# Side-chain replacements in an antibody Fv against a bacterial demethylase

The target is a bacterial demethylase, possibly just one domain of it.

Target sequence: MIEKFKTKVGWTVYKIPAIKTTLWGGFGICDHCNSSTDFGYLIPVLNHYCCEKCFRDWEKTARFYPEDLEVENKRIKYYENILNIIEKRGKE

Starting Fv: VH: QVQLVQSGAEVKKPGSSVKVSCEASGVTFRDSAFSWVRQAPGQGLEWMGGIVVYYELTNYAQKFQGRVTITADGLTSTVYMELSRLRSEDTAVYFCARILNDLKTKKVAIDIWGQGTMVTVSA VL: DIQMTQSPSSLSASVGDRVTITCRASQSIPKRLNWYQQKPGKAPSLLIFSASRLESGVPSRFSGSGSGTDFTLTISSLQPEDFATYYCQQYNPGLYTFGQGTKVEIK

Predicted complex (target, then binder):
Amino acid sequence: MIEKFKTKVGWTVYKIPAIKTTLWGGFGICDHCNSSTDFGYLIPVLNHYCCEKCFRDWEKTARFYPEDLEVENKRIKYYENILNIIEKRGKE
Amino acid sequence: QVQLVQSGAEVKKPGSSVKVSCEASGVTFRDSAFSWVRQAPGQGLEWMGGIVVYYELTNYAQKFQGRVTITADGLTSTVYMELSRLRSEDTAVYFCARILNDLKTKKVAIDIWGQGTMVTVSA
Amino acid sequence: DIQMTQSPSSLSASVGDRVTITCRASQSIPKRLNWYQQKPGKAPSLLIFSASRLESGVPSRFSGSGSGTDFTLTISSLQPEDFATYYCQQYNPGLYTFGQGTKVEIK
């Protein structure tokens, strides 16, 4: 199940399972440490998919920059199109 | 031994459509993802779009949005690409190719390519 | 879509030369970048994945570097079989893009 939430400082994040059905590339391999992960955190403002450790490390020091909201919003629109299809058609 | 075998060359008139097939063997088709990439004579590679078979999830490059449709048939393990409203600029070799996403080797790539299908658009 | 700009579009070099090809993404793509080699009449073949990792069987004279938006493919000592066209390719989830290619020719 894909979960959408906001960090304390206000960035949108998606928790995405990296099960075998996530074959589009870029999901399941942490962009920070290159580890494989069963689920991870897509951070649209960074365009990163992170394992939990790398996400928590980023979250500790993340700052909110209003000038980056336009980039975040464009990426949210892009990714939500893909993620909604995955959620709608996913079979458990 | 993964193989992608494409349908034969086609000659088309402007304004028509072409549908190229790509039969996959040596893979679990349902668990696979594929791209279509074209190359006009003397030109570079152009990613057209792709499909994740399990989800029937497609996405297309902006240049081809509205003209290209990629589909998959699990019964025949075949991926199709249909390009409509053909123009002379669409004359190219069209490749199907497998998208590999291997979490063990941490590799994401287009790794296996079909032989290519020449589509010629002329009046 | 994420634009990929390669430089140069072509170059002439001699056997033994060091060759450097660059690729710039229009937005950050961490290390989601591959390099391919294509010889005339053939499909492309993978050289480098994840910006810097060598595909199995690729000679160690090939190397890749970079992250974010700026990436480099280097051939440390050009060999006769390396005369080909080279493409970078980004793999942001769901939407890929190739650079326009760099043709490496015999001087």
């Amino acid at each position: 199940m894909i979960e959408k939430f906001k960090t304390k400082v206000g960035w949108t994040v998606y928790k995405i399972p990296a099960i075998k059905t996530t074959l589009w590339g870029g999901f399941g391999i942490c962009d920070h440490c290159n580890s494989s992960t069963d689920f991870g955190y897509l951070i649209p403002v960074l365009n990163h998919y992170c394992c939990e450790k790398c996400f928590r490390d980023w979250e500790k020091t993340a700052r909110f920059y209003p000038e980056d909201l336009e980039v975040e919003n464009k990426r949210i629109k892009y990714y939500e199109n893909i993620l909604n299809i995955i959620e709608k058609r996913g079979k458990e | 031994q993964v193989q992608l075998v494409q349908s034969g060359a086609e000659v088309k008139k402007p304004g028509s459509s072409v549908k190229v097939s790509c039969e996959a063997s040596g893979v679990t088709f349902r668990d696979s993802a594929f791209s279509w990439v074209r190359q006009a004579p003397g030109q570079g590679l152009e990613w057209m779009g792709g499909i994740v078979v399990y989800y029937e999830l497609t996405n297309y490059a902006q240049k081809f949005q509205g003209r290209v449709t990629i589909t998959a048939d699990g019964l025949t393990s075949t991926v199709y690409m249909e390009l409509s409203r053909l123009r002379s600029e669409d004359t190219a070799v069209y490749f199907c190719a497998r998208i590999l996403n291997d979490l063990k080797t941490k590799k994401v790539a287009i790794d296996i390519w079909g032989q290519g299908t020449m589509v010629t658009v002329s009046a | 879509d994420i634009q990929m700009t390669q430089s140069p579009s072509s170059l002439s070099a001699s056997v033994g030369d060091r060759v450097t090809i660059t690729c710039r993404a229009s937005q950050s793509i961490p290390k989601r970048l591959n390099w391919y080699q294509q010889k005339p009449g053939k499909a492309p073949s993978l050289l480098i994945f994840s910006a810097s990792r060598l595909e199995s069987g690729v000679p160690s004279r090939f190397s890749g570097s970079g992250s974010g938006t700026d990436f480099t493919l280097t051939i440390s000592s050009l060999q006769p079989e390396d005369f080909a066209t080279y493409y970078c390719q980004q793999y942001n989830p769901g939407l890929y893009t190739f650079g326009q290619g760099t043709k490496v020719e015999i001087k």

The site centres on target residues T21 to I29, flanked by D31, N47, H48 and a helical surface from R75 to R89. Binder residues carry H: or L: for the heavy or light chain, numbered sequentially along each chain, and unprefixed residues are the target's.

All structures and binding effects here are computed, not measured. Each trial modifies the best design so far, called the reference, and is compared with it.

## Trial 1: H:I51Y

The way I see it, I to Y at position H:51 is a non-event for predicted binding. The isoleucine only grazes W24, and the tyrosine makes no lasting target contact. Nearby contacts reshuffle without net benefit, so the reference stays.

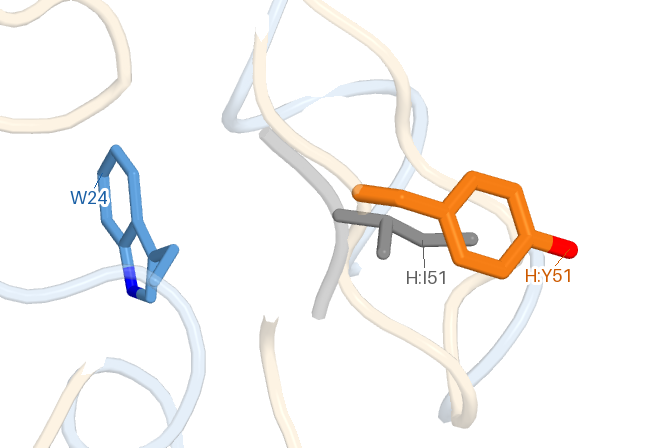
H:I51Y beside W24, with the old side chain gray, the new one orange and target residues blue. In every panel, a dashed line is a polar contact in that particular model; the discussion ignores those that don't recur across predictions.

## Trial 2: L:R32K

It seems that the variant with R to K at position L:32 binds less strongly than the reference in the prediction. Lysine keeps the salt bridge to D31 but drops the hydrogen bond to the N47 backbone, and the H:E56 salt bridge to R89 also goes. Arginine's broad guanidinium group probably serves both of its partners in a way lysine's amine cannot.

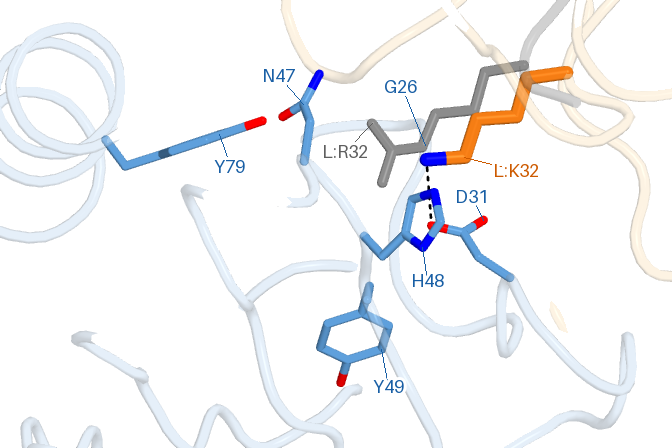
L:R32K with D31, N47 and H48.

## Trial 3: H:Y54S and H:Y55F

Swapped into the reference, Y to S at position H:54 and Y to F at position H:55 leave predicted binding about the same. Both tyrosines lose their contact with T21, and the serine merely brushes L23. The phenylalanine still lies against I86 and R89, adding a backbone hydrogen bond to R89. That suggests the hydroxyl at H:55 is dispensable, though the replacements could offset each other. Neither is kept.

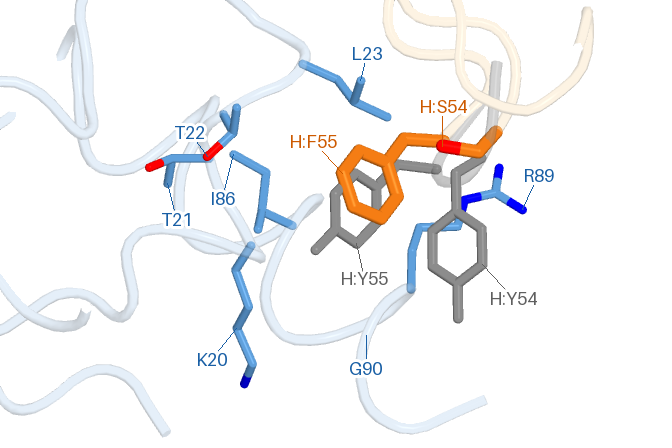
H:Y54S and H:Y55F near T21, L23, I86 and R89.

## Trial 4: H:S32W

Carrying S to W at position H:32, the binder forms a modelled interaction that roughly matches the reference's. Serine sits at the fringe of L23, and tryptophan finds no stable partner on the target, so the extra bulk seems to buy nothing.

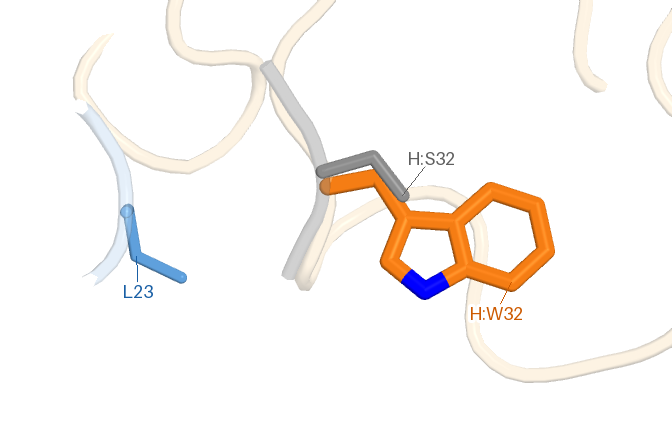
H:S32W near L23.

## Trial 5: H:I99L and L:R32K

For I to L at position H:99 with R to K at position L:32, the predicted binding outlook is strongly negative. No reliable complex emerges. The lysine alone is already unfavorable, while H:I99 has no persistent target contact to lose. Leucine might disturb the support for CDR-H3, but the contacts don't explain the larger drop.

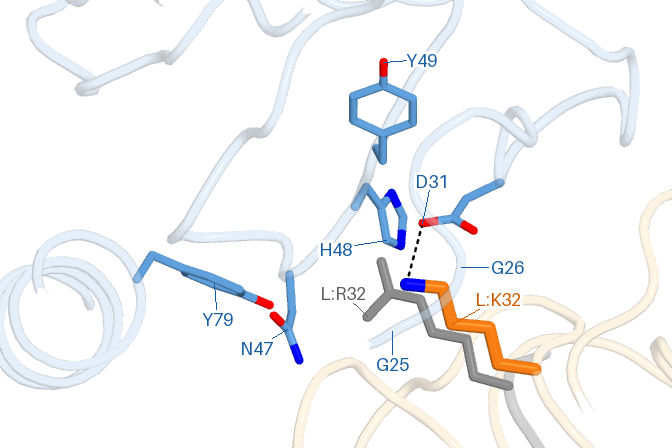
L:R32K with G26, D31 and N47.

## Trial 6: H:V52I and L:N92D

I read V to I at position H:52 with N to D at position L:92 as a large loss for predicted binding. In the reference, the valine rests on L23 and W24, and the asparagine hydrogen-bonds to N47 and Y79. The variant has no dependable placement. Isoleucine could crowd a snug spot, and aspartate trades a hydrogen-bond donor for negative charge, but either could be responsible.

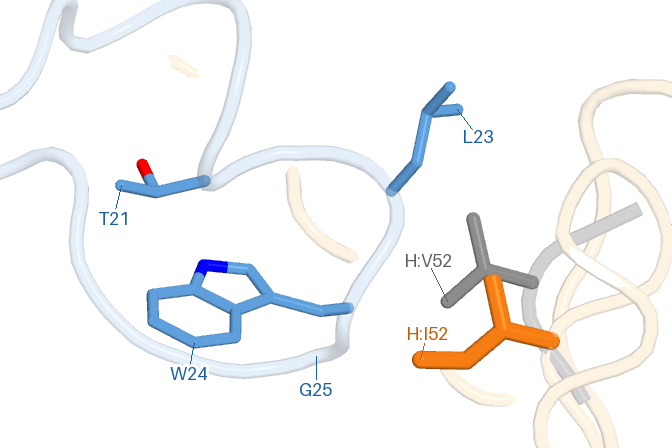
H:V52I against L23 and W24.

## Trial 7: H:I51D

The variant with I to D at position H:51 is predicted to bind far less strongly than the reference. Its binding mode is unresolved, although the isoleucine hardly reaches W24. Since tyrosine is tolerated here, I suspect this position needs a largely hydrophobic side chain to support CDR-H2, a job a charged one does poorly.

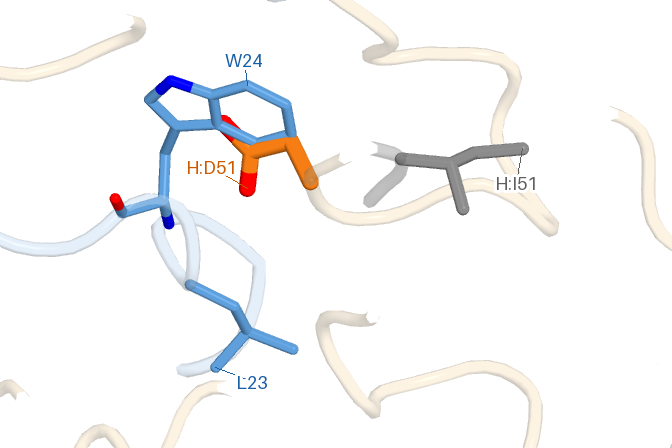
H:I51D laid onto the earlier design's pose, near L23 and W24.

## Trial 8: L:R32Y

Put into the reference, R to Y at position L:32 severely impairs predicted binding, leaving no trustworthy docked structure. Tyrosine cannot reproduce arginine's salt bridge to D31. With lysine the penalty is smaller, which suggests that positive charge does part of the work and arginine's geometry adds to it.

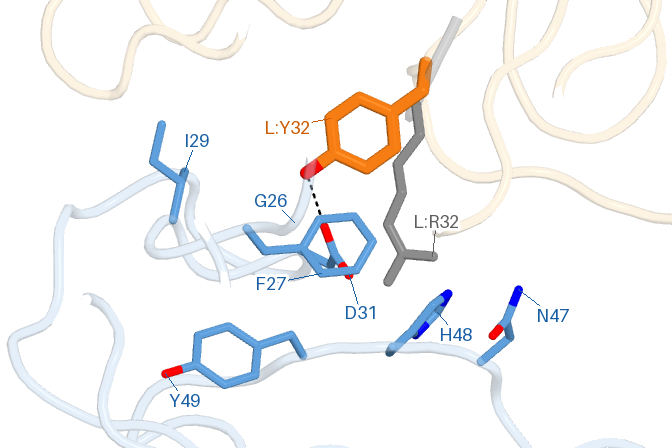
L:R32Y with F27, D31, N47 and H48.

## Trial 9: H:T58R and L:P30V

With T to R at position H:58 and P to V at position L:30, the computed interaction is weaker than the reference's. Arginine gives up threonine's marginal touch on W24, while valine covers D31 and H48 as proline does. Elsewhere, L:P93 gains contact with W24, but L:Y96 loses its hydrogen bond to that residue's backbone and H:L103 leaves I29. These shifts may explain the loss, but they don't single out either replacement.

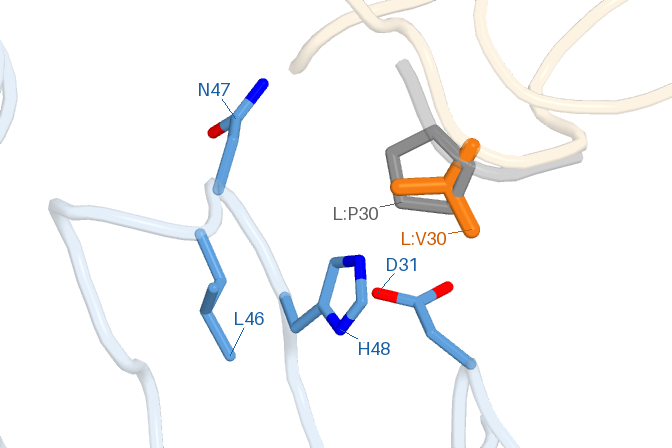
L:P30V with D31 and H48.

## Trial 10: H:N101H and L:N92Q

For N to H at position H:101 with N to Q at position L:92, the predicted binding outlook is positive. H:N101 hydrogen-bonds to the T22 backbone and touches G25. Histidine keeps that bond, adds bonds to the G25 and F27 backbones, and nestles against these residues. A flat, polar ring plausibly suits this glycine-rich stretch, where the main chain is accessible.

Meanwhile, L:Q92 trades the asparagine's hydrogen bonds to N47 and Y79 for contact with Y78. Neither replacement is tested alone, so the credit belongs to the pair. Both enter the new reference.

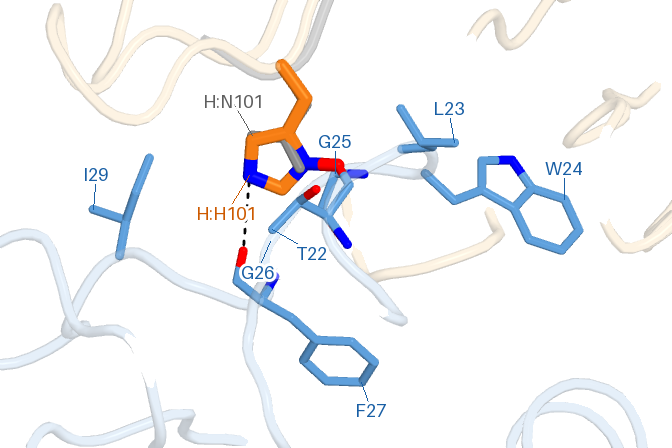
H:N101H with T22, G25 and F27.

## Trial 11: H:Y54K and L:Y96S

To my eye, Y to K at position H:54 with Y to S at position L:96 is a major loss for predicted binding. No convincing complex forms in the model. H:Y54 only skims E92 in this reference, whereas L:Y96 hydrogen-bonds to the W24 backbone. Serine is probably too short to do that, though the lysine may also contribute.

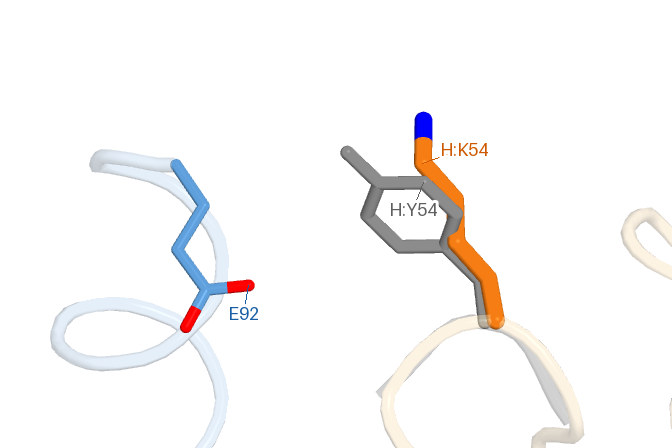
H:Y54K laid onto the earlier design's pose, near E92.

## Trial 12: L:P30Y

It seems that the variant with P to Y at position L:30 binds more strongly than the reference in the prediction. Tyrosine preserves proline's contacts with D31 and H48 and adds a hydrogen bond to the L46 backbone. Its reach and hydroxyl, both missing from proline and valine, offer a likely explanation. It joins H:H101 and L:Q92 in the new reference.

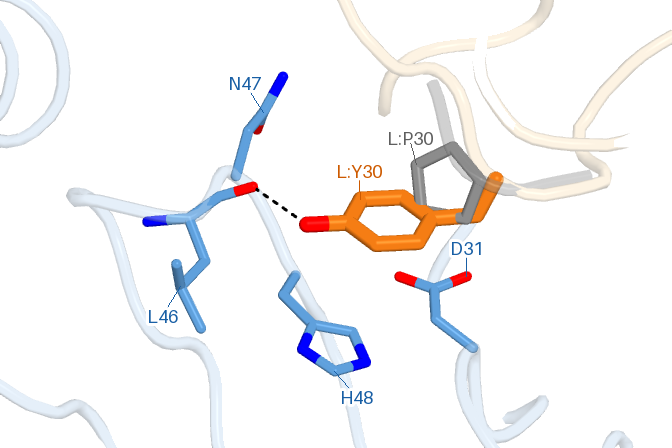
L:P30Y with D31, L46 and H48.

## Trial 13: H:Y55N and L:R32G

Swapped into the reference, Y to N at position H:55 and R to G at position L:32 sharply reduce predicted binding. The variant's placement is uncertain. Asparagine lacks the ring that lies against K20, I86 and R89, and may not reach the K20 backbone as tyrosine does. Glycine removes the side chain linking D31 and N47. Either loss could be enough.

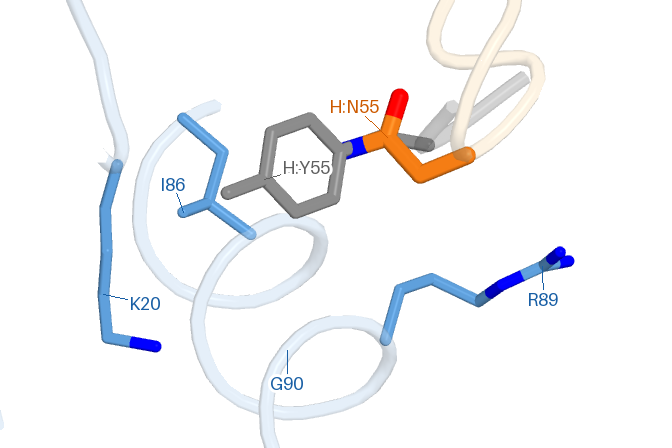
H:Y55N laid onto the earlier design's pose, with K20, I86 and R89.

## Trial 14: H:Y54E and H:T58E

Carrying Y to E at position H:54 and T to E at position H:58, the binder forms a much weaker modelled interaction than the reference. H:E54 makes no salt bridge to R89, which the tyrosine grazes, and H:E58 stays as marginal to W24 as threonine.

Farther away, H:K106 gains contact with I29, but H:H101 loses its bond to the G25 backbone, L:Q92 loses the bond it makes to Y79 in this reference, and L:L95 leaves Y78. Added negative charge around H:E56 may shift the fit, though the local contacts don't account for so large a drop.

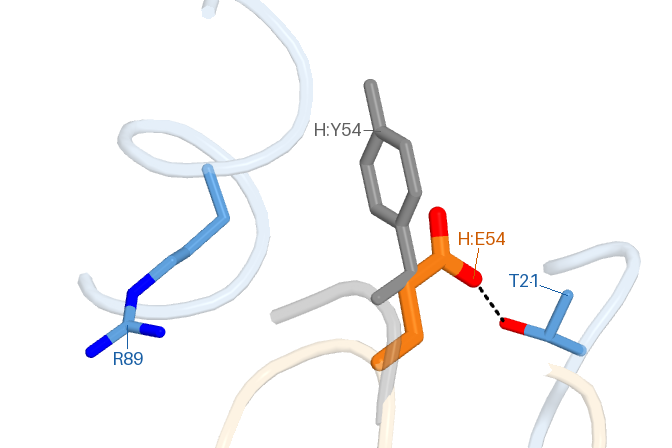
H:Y54E near T21 and R89.

## Trial 15: H:L57F

For L to F at position H:57, the predicted binding outlook is strongly negative. Leucine fits among W24, I82, I85 and I86, but phenylalanine retains only I82 and I85. H:Y55 also lets go of K20 and L:L95 of Y78, and new contacts elsewhere with A18, F27 and W24 fail to compensate. The rigid ring probably has the wrong shape for this hydrophobic patch.

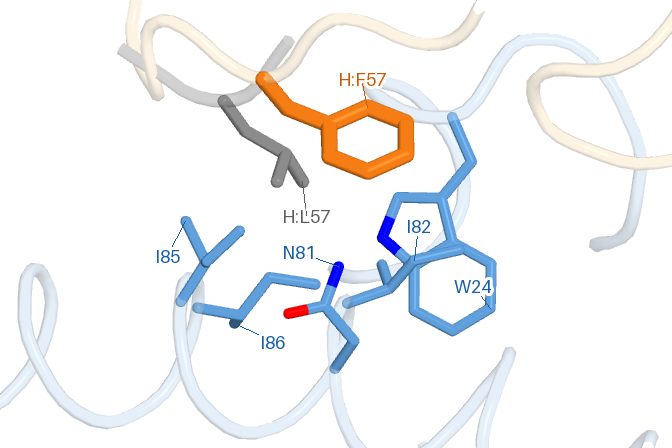
H:L57F with W24, I82, I85 and I86.

## What the target wants

The best design is the reference from trial 12, carrying H:N101H, L:N92Q and L:P30Y. Its modelled interface is confident, and its predicted binding is far better than the starting Fv's.

Final Fv: VH: QVQLVQSGAEVKKPGSSVKVSCEASGVTFRDSAFSWVRQAPGQGLEWMGGIVVYYELTNYAQKFQGRVTITADGLTSTVYMELSRLRSEDTAVYFCARILHDLKTKKVAIDIWGQGTMVTVSA VL: DIQMTQSPSSLSASVGDRVTITCRASQSIYKRLNWYQQKPGKAPSLLIFSASRLESGVPSRFSGSGSGTDFTLTISSLQPEDFATYYCQQYQPGLYTFGQGTKVEIK

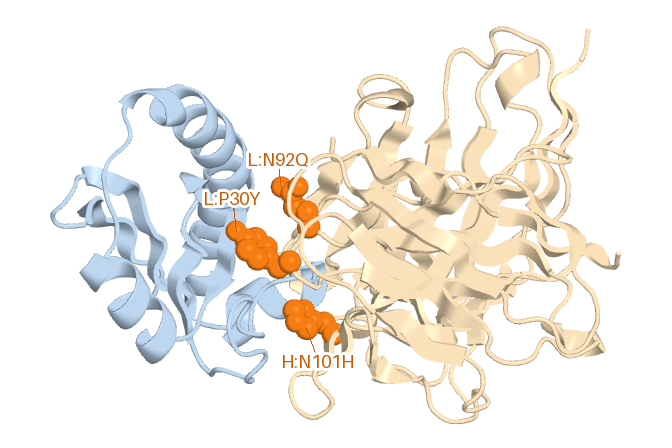
The final complex, with the target pale blue, the binder pale orange and side chains that differ from the start as orange spheres.

The predictions favor polar groups that reach the target's backbone: H:H101 at T22, G25 and F27, L:Y30 at L46, and L:Y96 at W24. They favor arginine at L:32, bridging D31 and N47. L:Q92, gained together with the histidine, bonds to Y79, while L:P93 covers G25 to F27 and H:L103 lies against G28 and I29.

The hydrophobic surface appears to want well-fitted side chains: H:V52 on L23 and W24, leucine at H:57 between W24 and the helix, and an aromatic ring at H:55 against I86 and R89, with H:E56 pairing with R89.

The predictions argue against replacing L:R32, putting phenylalanine at H:57 or placing aspartate at H:51. Charged residues at H:54 and H:58 also look risky, though they appear only in paired replacements. Extra bulk at H:32 or H:51 brings no predicted gain.